Side chains at the interface of a PrtN minibinder

A tryptophan stands out among the methionines and other mostly hydrophobic residues of this site on the target, a pyocin activator PrtN family protein from Acinetobacter. The binder is a 65-residue miniprotein with three helices.

Target sequence: MKQQNKSQMSTVMLLSWQFQAPAVKLEDILNDYLPNLSLVVANKMAKEQQLPFPVFKMIDSNKAPWMVSIFDLANHIDSRRQFASEDHEKVSS

Starting binder: SDEERARLARAFVAAMYRFAREFGREIREDEDADELEERMRARFREMRAEFAEEHPEYLEFIRSQ

The two are predicted to dock like this:
């Protein structure tokens, strides 16, 4: 827990630098984090709460884009890194 | 050091939470989403600039990545 929180917090600083915002549009991160989903499918999954991270809208409007908090994106990234590290460790042992 | 980086990260996260709370109060449901995003980004860049002045090690951390 202590190490996970430290790693997430560092990732938050990096993402905040990269995106220059406290939250980013789902459509802006699709190619990097959900490369096999079209925007149409991703938006459907967002509405049905089926994405691997929480999403929200800043304004209650069907036209408003789905957003991902930098905190939740960082948590997702750090969780994926942890799984990859564990898999590498298992293979190389 | 890892402890210095952890302290920096905690301070930045606190600044992020303060920003989110303060900016969240300014959101109006009838405003344009594109204009809202631009305003959010501008205010966020200001917060980062203030943070970098208060914590010179922030830019050092960014460069080391």
């Amino acid at each position: 827990m202590k190490q996970q929180n430290k790693s997430q917090m560092s990732t938050v600083m990096l993402l905040s630098w990269q995106f220059q915002a406290p939250a980013v549009k789902l459509e802006d991160i699709l190619n990097d984090y959900l490369p096999n989903l079209s925007l149409v499918v991703a938006n459907k999954m967002a509405k049905e709460q089926q994405l691997p991270f929480p999403v929200f809208k800043m304004i209650d409007s069907n036209k408003a884009p789905w957003m991902v908090s930098i905190f939740d994106l960082a948590n997702h990234i750090d969780s994926r890194r942890q799984f990859a590290s564990e898999d590498h460790e298992k293979v190389s042992s | 050091s890892d402890e210095e980086r952890a302290r920096l990260a905690r301070a930045f996260v606190a600044a992020m939470y303060r920003f989110a709370r303060e900016f969240g109060r300014e959101i109006r449901e009838d405003e344009d989403a594109d204009e809202l995003e631009e305003r959010m980004r501008a205010r966020f860049r200001e917060m980062r600039a203030e943070f970098a002045e208060e914590h010179p090690e922030y830019l050092e951390f960014i460069r080391s990545q």

All the complexes are computed models, and the binding outcomes are predictions drawn from them, not measurements. Each mutant carries substitutions in the binder and is built from, and compared with, the best design so far.

What happens with E31→R/F61→V, in a loop and helix 3?

Prediction: The mutant ranks far worse. F61 originally rests against target S10, M13 and L14, while E31 only grazes target I59. Valine may be too small to replace the ring, but the mutant cannot be placed reliably, and neither substitution is tested alone.

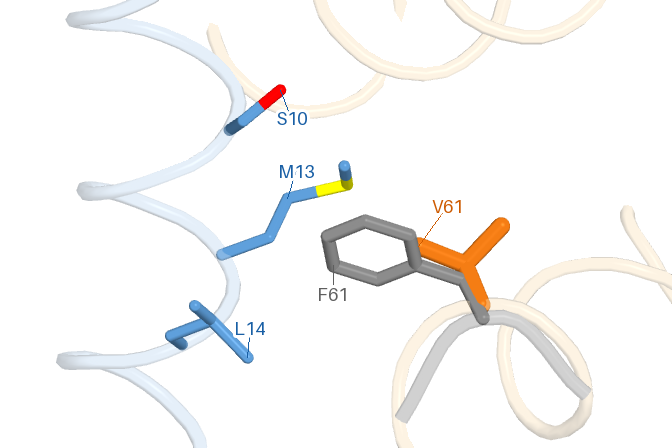
Binder F61→V near target S10, M13 and L14, with the old side chain gray, the new one orange and target residues blue. Dashes in these pictures mark polar contacts in a single prediction; the discussion ignores those that don't recur across predictions.

How does I27→M fare in the loop after helix 1?

Prediction: It is inferior by the score. Methionine settles against target M58, where isoleucine only brushes M58 and I59. However, binder E29 loses its hydrogen bond to the target D60 backbone, and binder L36 leaves I59, suggesting that the longer side chain disturbs its neighbors.

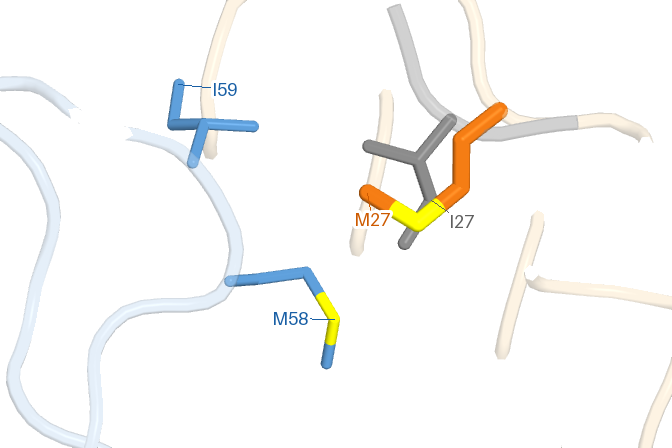
Binder I27→M beside target M58 and I59.

What does R41→K do in helix 2?

Prediction: It ranks better and becomes the best design so far. Lysine keeps the positive charge and the contact with target A21 but gives up arginine's hydrogen bond to the target F19 backbone. These contacts do not explain the gain.

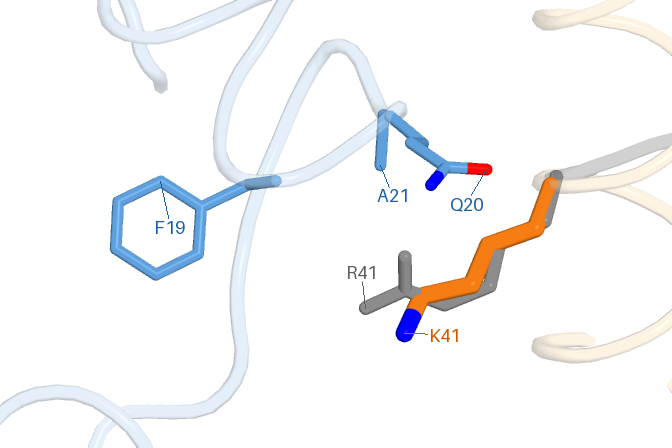
Binder R41→K beside target F19, Q20 and A21.

What follows from V13→I/E31→V, in helix 1 and the loop?

Prediction: This mutant is far inferior by the score. Beforehand, V13 nestles against target M9 and F71, and E31 skims target I59; afterward, the binder's placement is uncertain. Isoleucine might crowd its site, or the loop might need glutamate, since both mutants that replace E31 fall sharply.

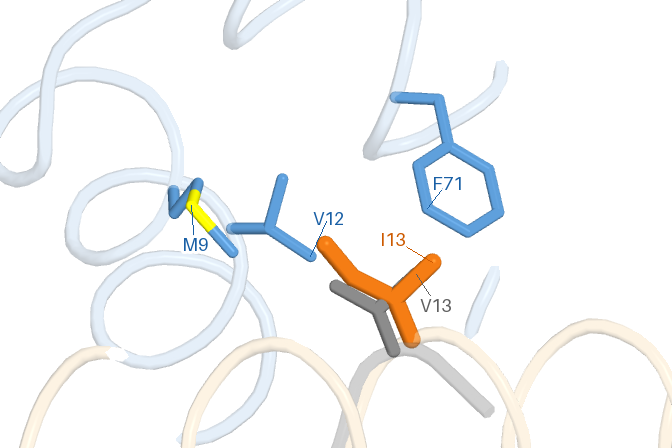
Binder V13→I among target M9, V12 and F71.

How does F12→W compare in helix 1?

Prediction: It ranks worse. Phenylalanine lies across target V12, M13 and S16. Tryptophan adds a hydrogen bond to S16, which binder M16 now also touches, but loses V12, and binder R48 loses its hydrogen bond to the target W17 backbone. The smaller ring probably fits this surface better.

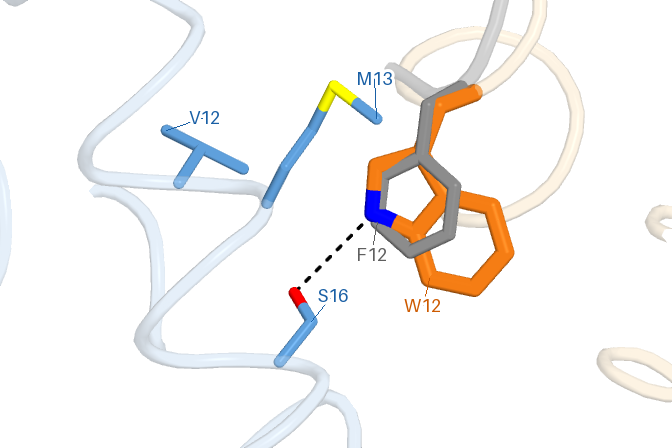
Binder F12→W near target V12, M13 and S16.

What about L8→V/F61→K, in helices 1 and 3?

Prediction: The pair ranks far worse. Both original residues cover target M13, and F61 also meets target S10 and L14. Shortening one and charging the other plausibly spoils this hydrophobic patch, though there is no dependable model of the mutant complex and the effects cannot be separated.

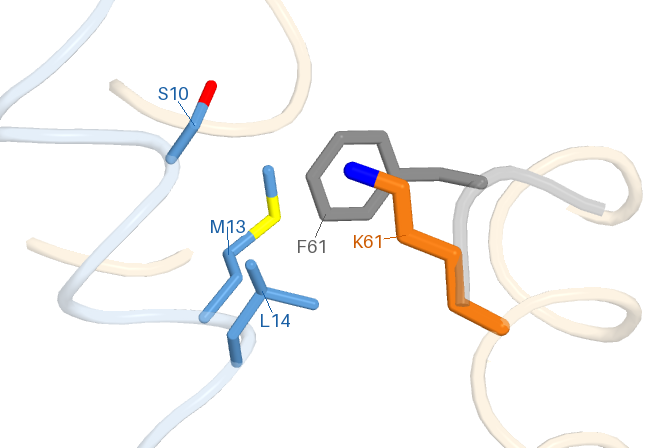
Binder F61→K, overlaid on the earlier design's pose, near target S10, M13 and L14.

Where does E37→I in helix 2 leave the design?

Prediction: It is superior by the score and is carried forward. Glutamate forms a salt bridge with target K25 but sits near the like charge of target D28. Isoleucine keeps touching K25 and reaches target P65 and M67, so nonpolar contact may outweigh the bridge in this design. At target Q20, binder R48 gains contact while binder R45 loses a hydrogen bond.

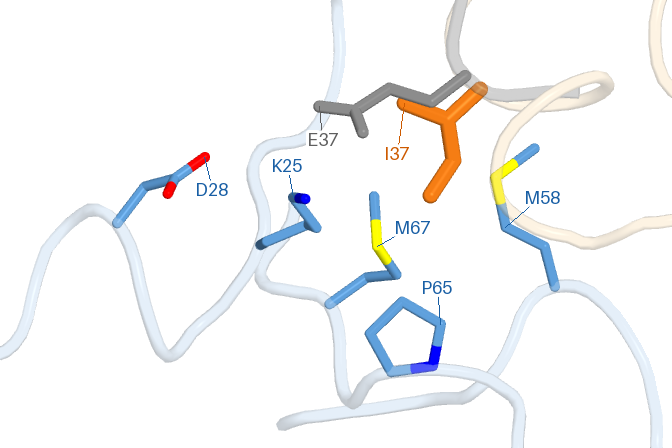
Binder E37→I among target K25, D28, M58, P65 and M67.

What comes of D2→E/R48→L, in helices 1 and 2?

Prediction: The mutant ranks far better, and both substitutions are kept. D2 has no lasting partner, whereas the longer glutamate forms a salt bridge with target K6. R48 touches target W17 and Q20 and hydrogen-bonds to the backbone of target S16 and W17; leucine retains only the Q20 contact. Meanwhile, binder Y58 gains a hydrogen bond to the target M13 backbone, and binder I62 meets target L14. The new bridge or a better-seated helix 3 could contribute, but neither substitution can be credited alone.

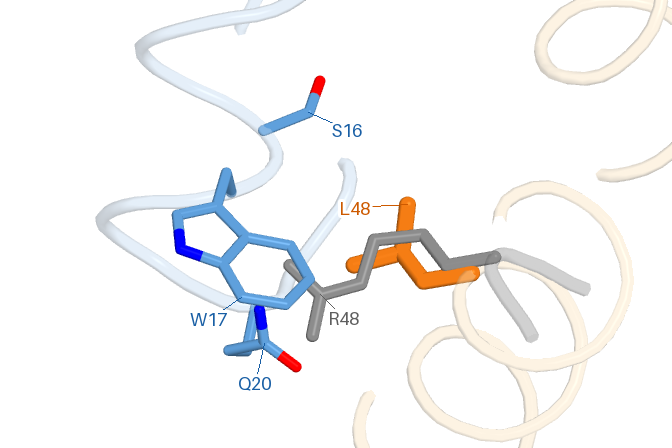
Binder R48→L beside target S16, W17 and Q20.

What if I37→E restores the original helix 2 residue?

Prediction: The ranking is about the same, and I37 stays. The salt bridge to target K25 returns, along with the nearness to D28, while the contacts with target P65 and M67 vanish. Isoleucine's earlier advantage therefore seems to depend on the rest of the binder.

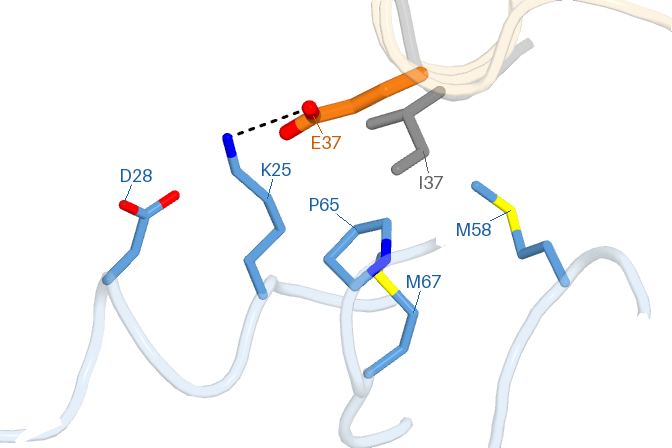
Binder I37→E among target K25, D28, M58, P65 and M67.

How does A9→D fare in helix 1?

Prediction: It is roughly level by the score, so A9 remains. Alanine touches target M9 and M13, aspartate only M9, and binder V13 loses target F71. Possibly in compensation, binder R5 hydrogen-bonds to target S10, while binder F12 and F23 reach target M9 and M58, respectively.

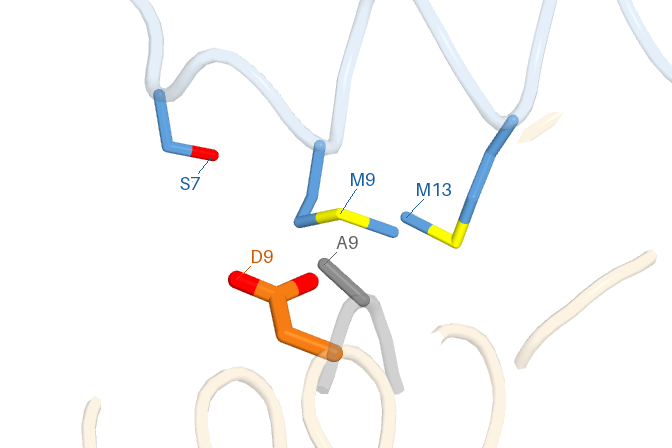
Binder A9→D near target S7, M9 and M13.

What is the effect of Y17→R in helix 1?

Prediction: The rank hardly moves, and tyrosine is retained. Y17 leans on target F71, whereas arginine finds no stable partner, and binder V13 also loses F71. Binder Y58 shifts its hydrogen bond from the target M13 backbone to target S16. The contact between the two rings appears dispensable.

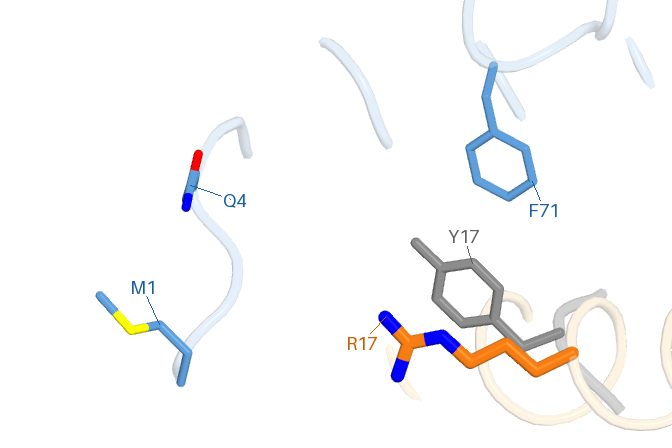
Binder Y17→R with target M1, Q4 and F71.

What does Y58→L do in helix 3?

Prediction: It ranks about equally and is not adopted. Leucine keeps tyrosine's contact with target W17 but loses both the packing and the backbone hydrogen bond at target M13. Binder L48 now reaches W17, which may offset the loss.

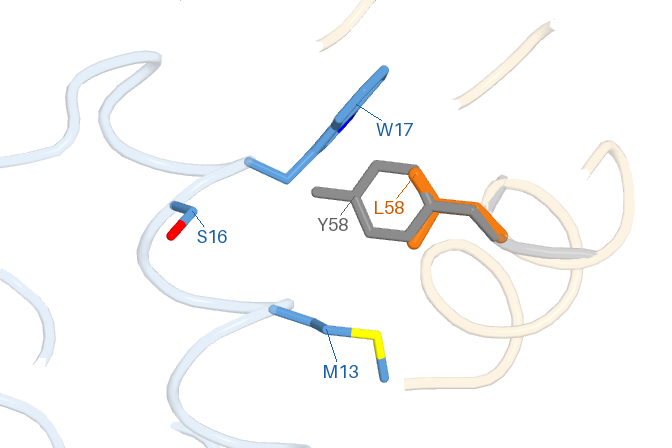
Binder Y58→L beside target M13, S16 and W17.

And K41→H/Y58→L together, in helices 2 and 3?

Prediction: By the score, little changes, and neither is kept. K41 only skirts target Q20 and A21, while histidine rests on A21 and hydrogen-bonds to the Q20 backbone. Binder L58 and L48 behave as in the previous mutant, so the added bond brings no evident benefit.

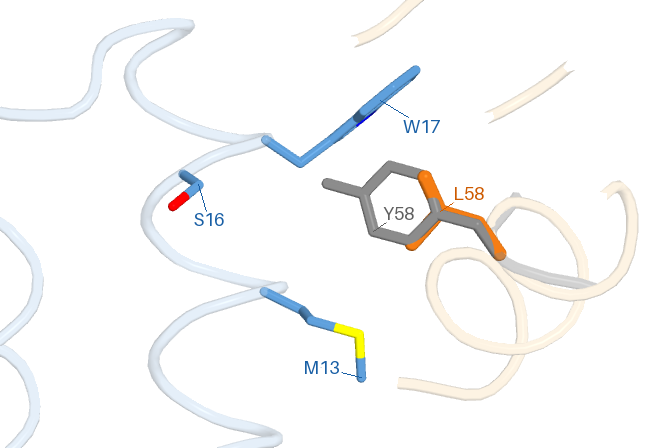
Binder Y58→L in the double mutant, near target M13, S16 and W17.

How does L36→I compare in helix 2?

Prediction: The two designs rank about alike, leaving L36 in place. Leucine spans target M58 and I59; isoleucine holds only M58, while binder M40 picks up target A23. This patch seems to accept either hydrophobic shape.

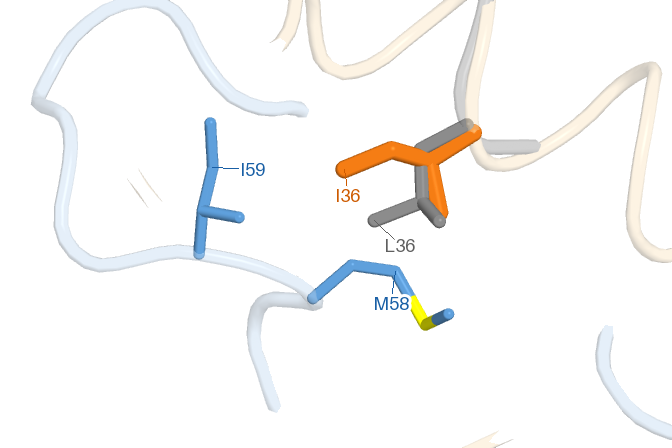
Binder L36→I beside target M58 and I59.

What happens with A9→G in helix 1?

Prediction: It is comparable by the score, and alanine stays. Without the methyl group, contact with target M9 and M13 becomes faint. Together with the aspartate result, this suggests that the side chain contributes little.

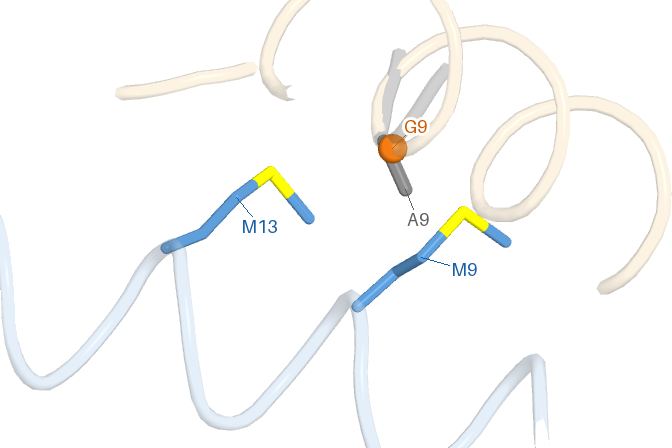
Binder A9→G near target M9 and M13.

What follows from Y17→A/E29→G, in helix 1 and the loop?

Prediction: The ranking is essentially unchanged, and the pair is not carried forward. Alanine gives up target F71, and glycine trades the hydrogen bond to the target D60 backbone for a glancing touch on I59. Binder F12 and V13 lose target V12 and F71, respectively. Binder R5 gains a hydrogen bond to target S10, and binder Y58 moves its own from target M13 to S16, perhaps balancing the losses.

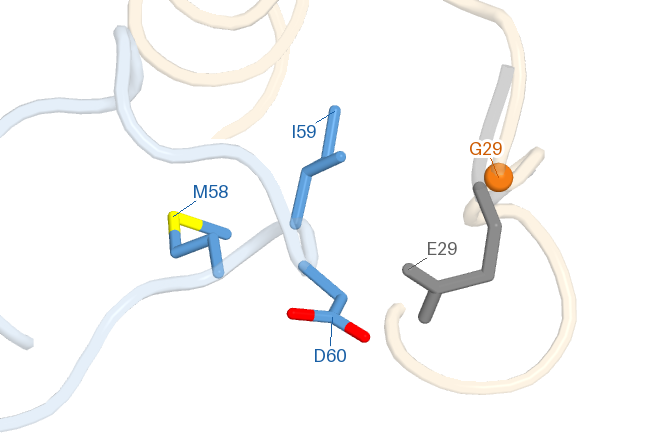
Binder E29→G beside target M58, I59 and D60.

The best design overall carries D2→E/E37→I/R41→K/R48→L. It ranks far better than the start, and its interface is predicted with confidence.

Final binder: SEEERARLARAFVAAMYRFAREFGREIREDEDADELIERMKARFREMLAEFAEEHPEYLEFIRSQ

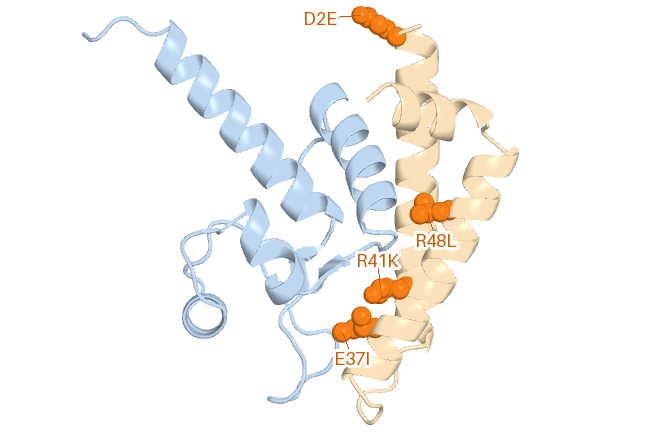
The whole final complex, with the target pale blue, the binder pale orange and side chains that differ from the start as orange spheres.

What does this target want from a binder?

The predictions favor a broad hydrophobic face. Binder L8, F12 and F61 cover target M13; binder Y58, L59 and I62 surround target W17; and binder M16, F19, M40 and F44 gather on target P22, although those four are never varied. Around this core, the favored design pairs glutamate at binder position 2, within reach of target K6, with leucine at 48. Lysine is preferred to arginine at 41, and position 36 takes leucine or isoleucine. Isoleucine suits 37, though glutamate matches it in the final design. Binder positions 9, 17, 29 and 58 tolerate the replacements tried.

The predictions argue against tryptophan at binder position 12 and methionine at 27, each of which gains one interaction while losing others. They also suggest caution in replacing binder L8, V13, E31 or F61, although that evidence comes only from paired substitutions. Overall, they appear to favor well-fitted nonpolar side chains over extra hydrogen bonds.